# A nanobody against an acidic helical surface

A surface crowded with carboxylates poses a chemical problem: each one is comfortable in water, and a binder that covers it must make up for the water it displaces. The site considered here, on a cell division protein from Campylobacteraceae, was such a surface, mostly helical, with nonpolar side chains scattered among its glutamates and aspartates.

Target sequence: MNQNEINDLMYEVSVLLEAVLYFAGVDKKYLRKAAEVYVEMIDEALDDKDLKGVDEVIEVVKFLKADHPEFFKK

Starting nanobody (VHH): EVQLVESGGGVVQPGGSLRLSCAASGFTSSTYRMYWYRQAAGIERELIASITSSGRTKYVDSVKGRFTISRDNSENTMYLQMNSLRAEDTGLYYCARISPSTTINGRYVYILQLYWGQGTLVTVSS

Here is the predicted structure of the unmutated complex.
Amino acid sequence: MNQNEINDLMYEVSVLLEAVLYFAGVDKKYLRKAAEVYVEMIDEALDDKDLKGVDEVIEVVKFLKADHPEFFKK
Amino acid sequence: EVQLVESGGGVVQPGGSLRLSCAASGFTSSTYRMYWYRQAAGIERELIASITSSGRTKYVDSVKGRFTISRDNSENTMYLQMNSLRAEDTGLYYCARISPSTTINGRYVYILQLYWGQGTLVTVSS
Repeated sequence: MNQNEINDLMYEVSVLLEAVLYFAGVDKKYLRKAAEVYVEMIDEALDDKDLKGVDEVIEVVKFLKADHPEFFKK
Repeated sequence: EVQLVESGGGVVQPGGSLRLSCAASGFTSSTYRMYWYRQAAGIERELIASITSSGRTKYVDSVKGRFTISRDNSENTMYLQMNSLRAEDTGLYYCARISPSTTINGRYVYILQLYWGQGTLVTVSS
């Protein structure tokens, strides 16, 4: 896989993360900030939890919603 | 330019105390998750403590109860108070910040990047 393909995949994953947060209820004006906080808190959110696959993402989003309710639509 | 400068290292006897400082420039440190790492000779750097932008702290078991992270936002500085020092605490101590994003080819991507300081040496020796 060349560097252009790697960069495209990183972008595709990044926009998919934003879409996940959007459909989880994040207000559009906070999408970038919410995605940044999401990646920063992964280790904290999953600490001592034996979660795999999509359940990891679901748990981090739950943690984000609890910790940053201001990002979410009322 | 993002810079992190560690200071406060030195030689101390077992049971002693030191306070390390991490002076940040080029960014507001209180808005980022910050870390302390240490490295003994010939060993990989190990994470020892972290503090979130909201102020929550976490420590590895080997330092829990002896080390404390704090911040002074007016000085853009993070601290590590180290008490009850032991010979095994000897090493080069680094502060680090994480960036959750960057721009690649004009596109915003979410990828963690670590920035390190130069380190400050702590020697615990009788």

Every structure and binding effect described here was a computational prediction, not a measurement. Each mutant was built on the running best and compared with it. Residues were numbered sequentially along each chain, not by an antibody scheme.

## 1. N105T

The N105T mutant's predicted engagement with the target faded. In the binder's CDR3 loop, asparagine and threonine alike only grazed target Asn7. Elsewhere, binder Ile111 gained packing against target Met10, but binder Arg33 lost its hydrogen bond to the backbone of target Glu40, and binder Arg56 its salt bridge to target Glu44. The local contact did not explain these distant changes.

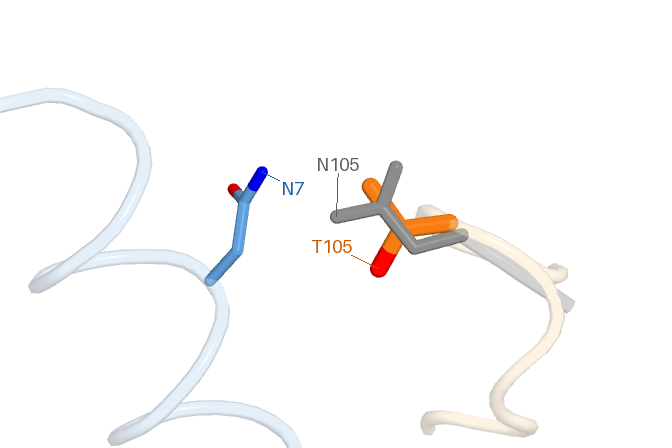
N105T beside target Asn7, with the old side chain gray, the new one orange and the target blue. These views use one predicted model apiece and draw its polar contacts as dashes; the discussion ignores those that don't recur across predictions.

## 2. S101N/R107I

S101N/R107I in CDR3 sent predicted binding far below the running best, still the starting design. Binder Ser101 had hydrogen-bonded to target Glu36, while binder Arg107 had paired with target Asp8 and lain against Tyr11. The mutant could not be placed reliably. Isoleucine could form no salt bridge, but either mutation might have been responsible.

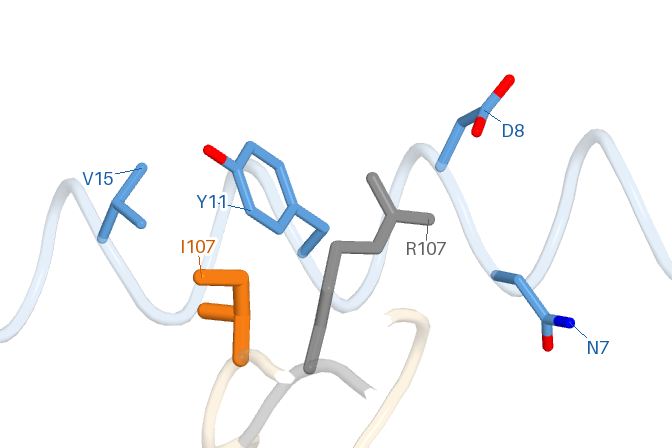
R107I with target Asn7, Asp8, Tyr11 and Val15.

## 3. Y108R/Y110E

Y108R/Y110E was expected to weaken binding greatly. In CDR3, Tyr108 had rested on target Arg32 and hydrogen-bonded to Glu36. Binder Tyr110 had nestled among target Ser14, Leu17, Glu18, Arg32, Ala35 and Glu36, hydrogen-bonding to Glu18 and, through a backbone contact, to Ser14. No dependable complex emerged, plausibly because a carboxylate had replaced a ring between two target glutamates.

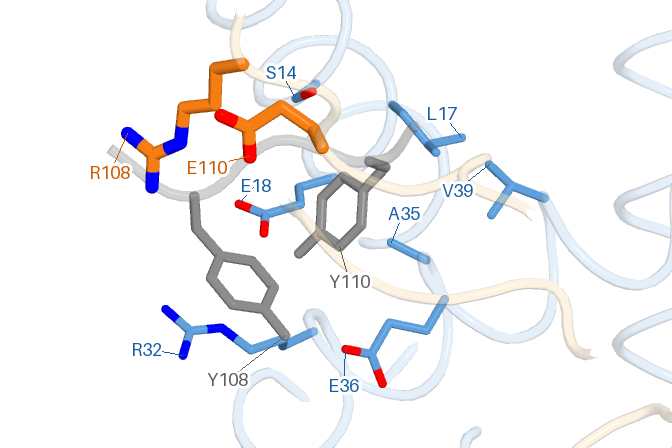
Y108R/Y110E laid onto the earlier pose, near target Leu17, Glu18, Arg32 and Glu36.

## 4. R33Q/Y110H

Adding R33Q/Y110H was predicted to make binding much weaker. Binder Arg33, in CDR1, had bonded to the backbone of target Glu40 and formed a salt bridge with Glu44. Glutamine lacked that charge, and histidine at 110 was probably too short to reach target Glu18 as tyrosine had. The mutant's placement was too uncertain to check either idea.

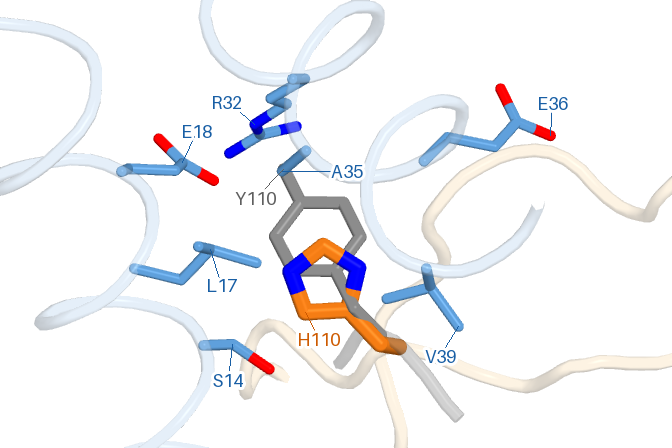
Y110H among target Ser14, Leu17, Glu18, Arg32 and Glu36.

## 5. Y110L

The Y110L mutant's modelled engagement fell sharply, and no trustworthy pose remained. This single mutation isolated binder Tyr110. Leucine offered a nonpolar side chain without the flat ring or the hydroxyl, suggesting that hydrophobicity alone could not satisfy the pocket around target Leu17 and Glu18.

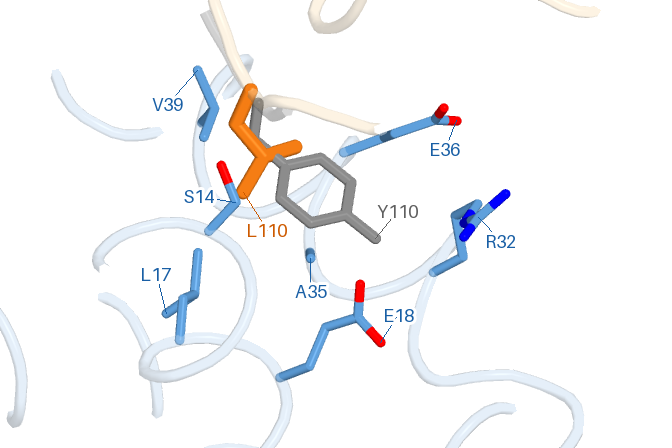
Y110L among target Ser14, Leu17, Glu18 and Ala35.

## 6. R33T/S99D/S101Y/Y108P

With R33T/S99D/S101Y/Y108P on the binder, computed binding dropped steeply. The mutations removed Arg33, a partner of target Glu40 and Glu44, along with two hydrogen-bonding partners of target Glu36. Binder Ser99 had made no lasting contact, but aspartate there brought negative charge toward an acidic surface. The model settled on no clear arrangement, and the four effects could not be separated.

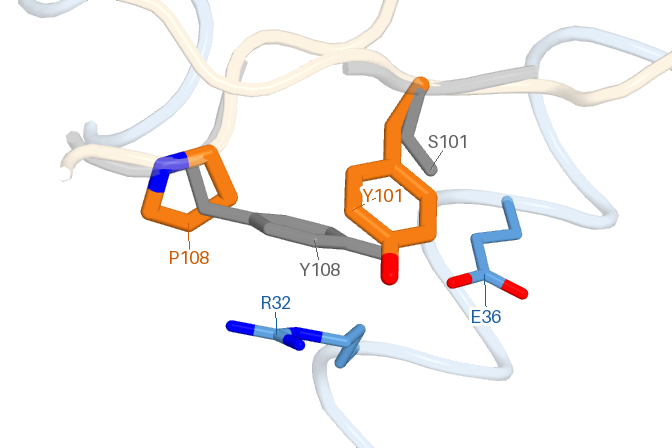
S101Y and Y108P with target Arg32 and Glu36.

## 7. R33K/L112P

R33K/L112P was expected to improve binding, and it became the running best. Binder Lys33 only brushed target Glu40, giving up arginine's hydrogen bond and salt bridge. In CDR3, Pro112 lay against target Val39 as leucine had, while binder Pro100 and Ile111 gained packing on target Val39 and Met10, respectively. Proline may have steadied the loop in a shape suited to these nonpolar residues, though neither mutation was tested alone.

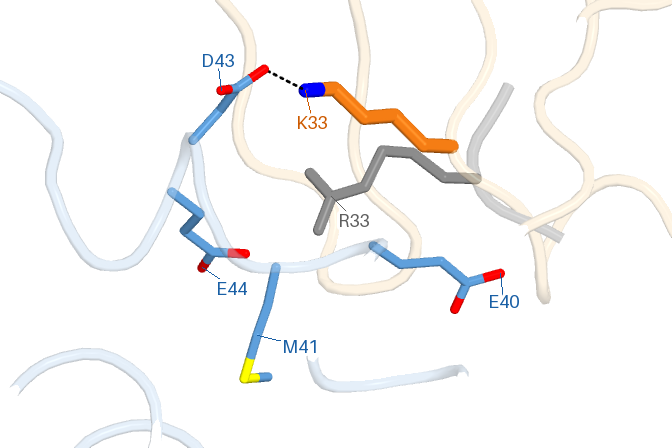
R33K near target Glu40, Met41, Asp43 and Glu44.

## 8. R56K/S101D/Y110L/P112L

Adding R56K/S101D/Y110L/P112L made predicted binding far weaker, with no credible pose. Y110L had already been damaging alone, and binder Asp101 probably faced repulsion from target Glu36. Any effect of shortening CDR2 Arg56, which had paired with target Glu44, or of restoring leucine beside target Val39 was obscured.

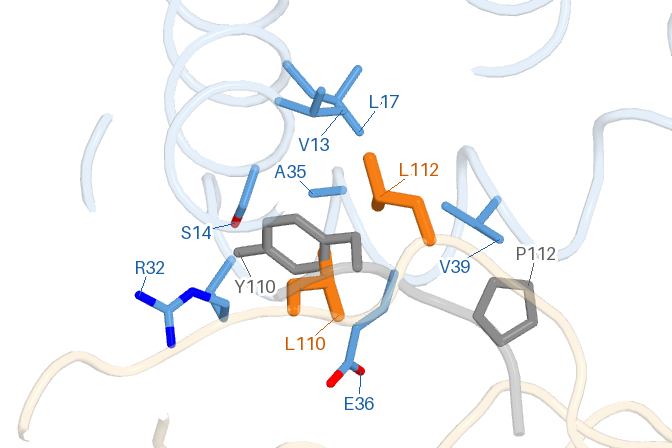
Y110L and P112L with target Ser14, Leu17, Glu36 and Val39.

## 9. S101T/Y110E

The S101T/Y110E mutant's computed engagement faded severely, and its position on the target was unresolved. Threonine retained the hydroxyl that binder Ser101 had offered target Glu36. The likelier cause was therefore the exchange of a well-packed tyrosine for glutamate, although threonine's extra methyl could have contributed.

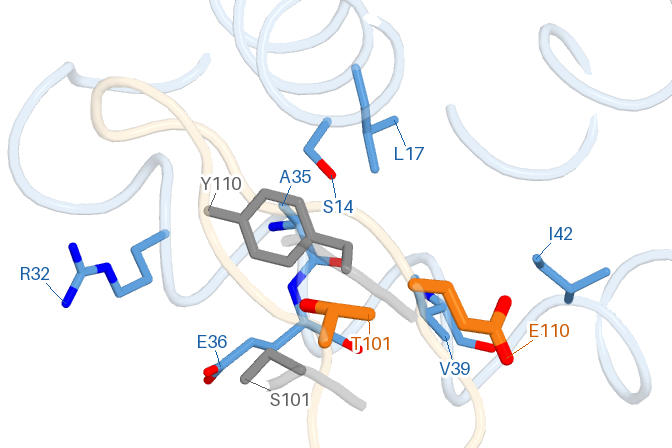
S101T/Y110E laid onto the earlier pose, near target Leu17, Arg32, Glu36 and Val39.

## 10. P112S

P112S on the binder left predicted binding about level with the running best, so Pro112 stayed. Serine only skimmed target Val39, where proline had packed. Apparently neither that packing nor proline's rigidity was essential, which cautioned against attributing the gain in mutant 7 to a stiffer loop.

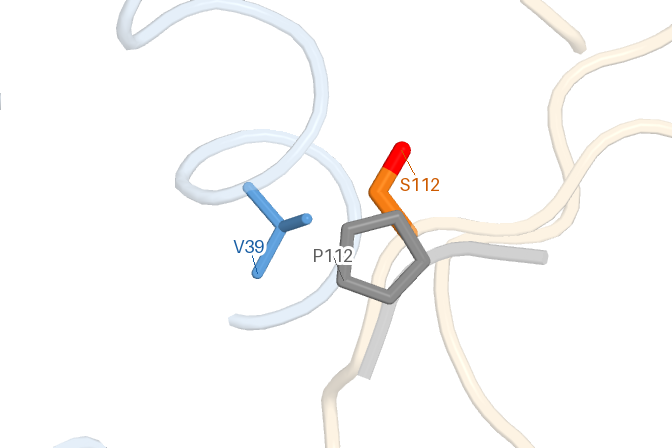
P112S beside target Val39.

## 11. R56W/I104V/Y108L/Y110R

R56W/I104V/Y108L/Y110R was expected to weaken binding drastically. In order, the mutations removed a charge facing target Glu44, trimmed a side chain lying on Asn7 and Met10, deleted a hydroxyl near Glu36, and replaced the ring in the pocket. No convincing complex formed. Arginine might have seemed a natural partner for target Glu18, but in this company it did not stand in for tyrosine.

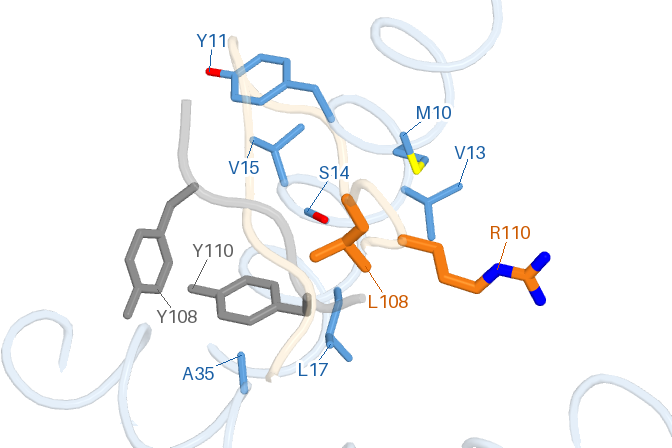
Y108L and Y110R laid onto the earlier pose, near target Met10, Tyr11, Ser14 and Leu17.

## 12. Y32V/Y110K

Adding Y32V/Y110K made modelled binding much weaker and left the pose in doubt. Binder Tyr32, in CDR1, had made only glancing contact with target Glu40, so suspicion fell mainly on position 110. A flexible lysine probably could not reproduce the ring's broad packing.

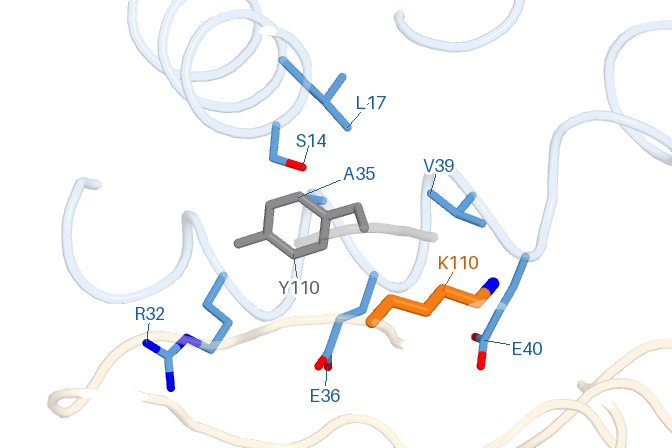
Y110K laid onto the earlier pose, near target Ser14, Leu17, Arg32 and Glu36.

## 13. R56H

The R56H mutant's predicted engagement intensified, making it the running best. Arginine had packed and paired with target Glu44, whereas histidine lay against target Phe63 and hydrogen-bonded to Asp67. Binder Lys33 took up a salt bridge with target Glu44 and packed against Glu40, and binder Ser54 also bonded to target Asp67, although binder Pro100 left target Val39. A compact polar ring seemed to suit this mix of aromatic and acidic neighbours.

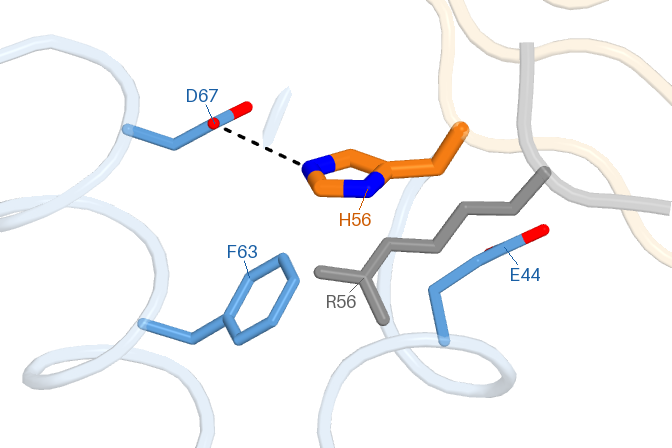
R56H with target Glu44, Phe63 and Asp67.

## 14. T31H/R107W

T31H/R107W on the binder brought predicted binding far down. Trp107 kept the packing against target Tyr11 but lost arginine's salt bridge to Asp8. In CDR1, His31 gave up threonine's faint contact with target Glu40. The pose shifted, costing binder Lys33 its contacts with target Glu40 and binder Ser54 its bond to target Asp67. As in mutant 2, the lost charge at 107 was a plausible but unisolated cause.

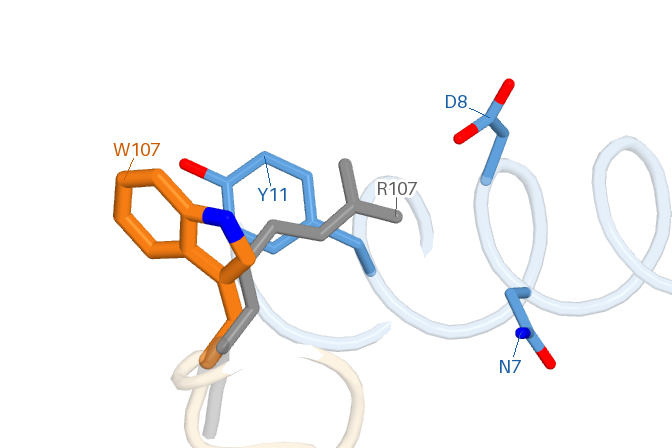
R107W with target Asn7, Asp8 and Tyr11.

## 15. H56R/Y108R/P112L/Q113Y

H56R/Y108R/P112L/Q113Y was expected to weaken binding greatly. Binder Arg56 formed salt bridges with target Glu44 and Asp67 but abandoned Phe63, and binder Lys33 and Thr52 both lost contacts with target Glu44. Binder Arg108 forfeited tyrosine's hydrogen bond to target Glu36 and put positive charge near target Arg32. Binder Leu112 packed against target Val39, which proline had by then stopped touching steadily, while position 113 stayed out of contact. Undoing the favorable R56H probably explained part of the loss.

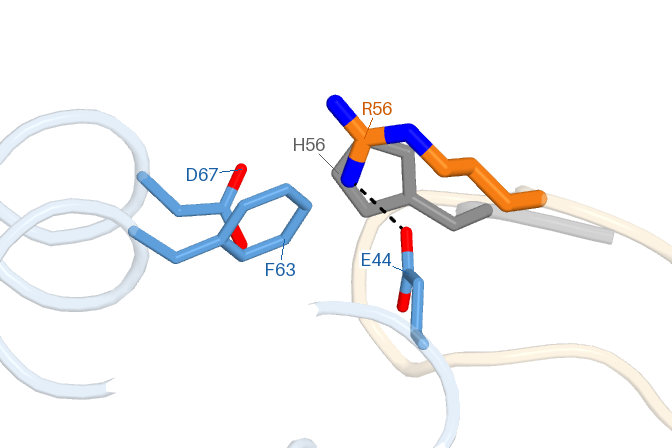
H56R with target Glu44, Phe63 and Asp67.

## 16. S99I/P100A/N105D/Y108R

Adding S99I/P100A/N105D/Y108R was predicted to make binding tighter, and all four CDR3 mutations entered the running best. Binder Ile99 grazed target Glu40. Binder Ala100 packed against target Glu36 and Val39 and made a backbone hydrogen bond to Glu40, where proline had only packed. Binder Asp105 turned a faint contact with target Asn7 into a hydrogen bond. Binder Arg108 lay against target Arg32 despite their like charges, again without the bond to Glu36.

The pose shifted too: binder Thr31 gained target Glu44, Phe63 and Asp67, while binder Lys33 left target Glu40 and moved its salt bridge from Glu44 to Asp47. No single mutation could be credited, and Arg108 may merely have been tolerated.

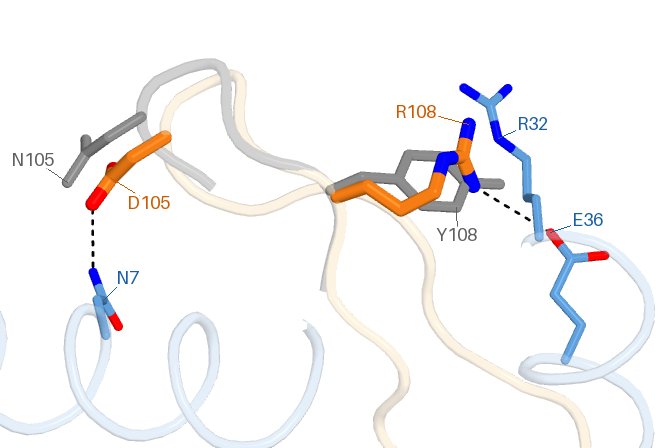
N105D and Y108R with target Asn7, Arg32 and Glu36.

## 17. R97P

The R97P mutant's computed engagement faded. Binder Arg97, at the base of CDR3, had formed a salt bridge with target Glu40, whereas proline made no stable contact. As the pose moved, binder Thr31 traded target Glu44, Phe63 and Asp67 for a backbone hydrogen bond to target Lys33, and the binder's own Lys33 returned to target Glu40. Both the lost charge and a constrained backbone could have contributed.

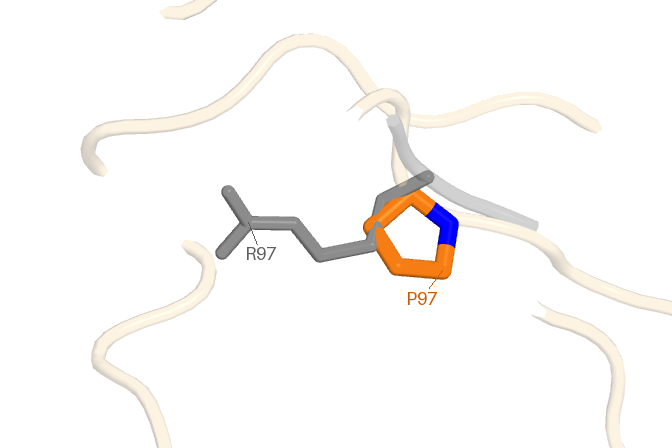
R97P, with the old binder laid onto the new pose and no target residue near enough to draw.

## What the target asked of a binder

The overall best was mutant 16, carrying R33K/R56H/S99I/P100A/N105D/Y108R/L112P. Its interface was modelled with confidence, and its predicted binding was far better than the starting design's.

Final sequence: EVQLVESGGGVVQPGGSLRLSCAASGFTSSTYKMYWYRQAAGIERELIASITSSGHTKYVDSVKGRFTISRDNSENTMYLQMNSLRAEDTGLYYCARIIASTTIDGRRVYIPQLYWGQGTLVTVSS

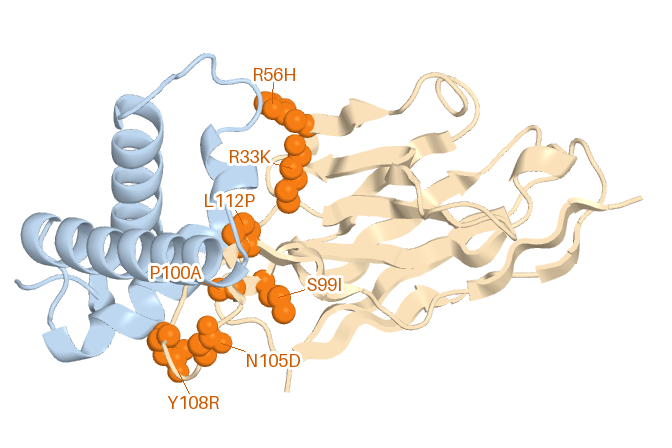
The final complex, with the target pale blue, the binder pale orange and side chains that differ from the start as orange spheres.

Above all, the predictions favored tyrosine at binder position 110, with its ring packed between helices and its hydroxyl meeting target Glu18. Around it, they favored a CDR3 in which nonpolar Ile104, Val109 and Ile111 covered target Met10, and binder Arg107 supplied both packing for target Tyr11 and charge for Asp8. Binder Ala100 and Asp105 added hydrogen bonds, though they were favored only as part of a group.

Along the acidic stretch, the preferred design paired binder Arg97 with target Glu40, and binder Lys33 and Lys58 with target Asp47, supported by hydroxyl-bearing residues such as binder Thr31. Placement seemed to matter more than total charge: histidine outperformed arginine at binder position 56, ending up hydrogen-bonded to target Asp47. Position 112 accepted proline or serine.

The predictions disfavored replacing Tyr110, and putting proline at 97 or threonine at 105. They also argued for keeping Ser101 and Arg107, though less firmly, since those residues were only ever changed alongside others.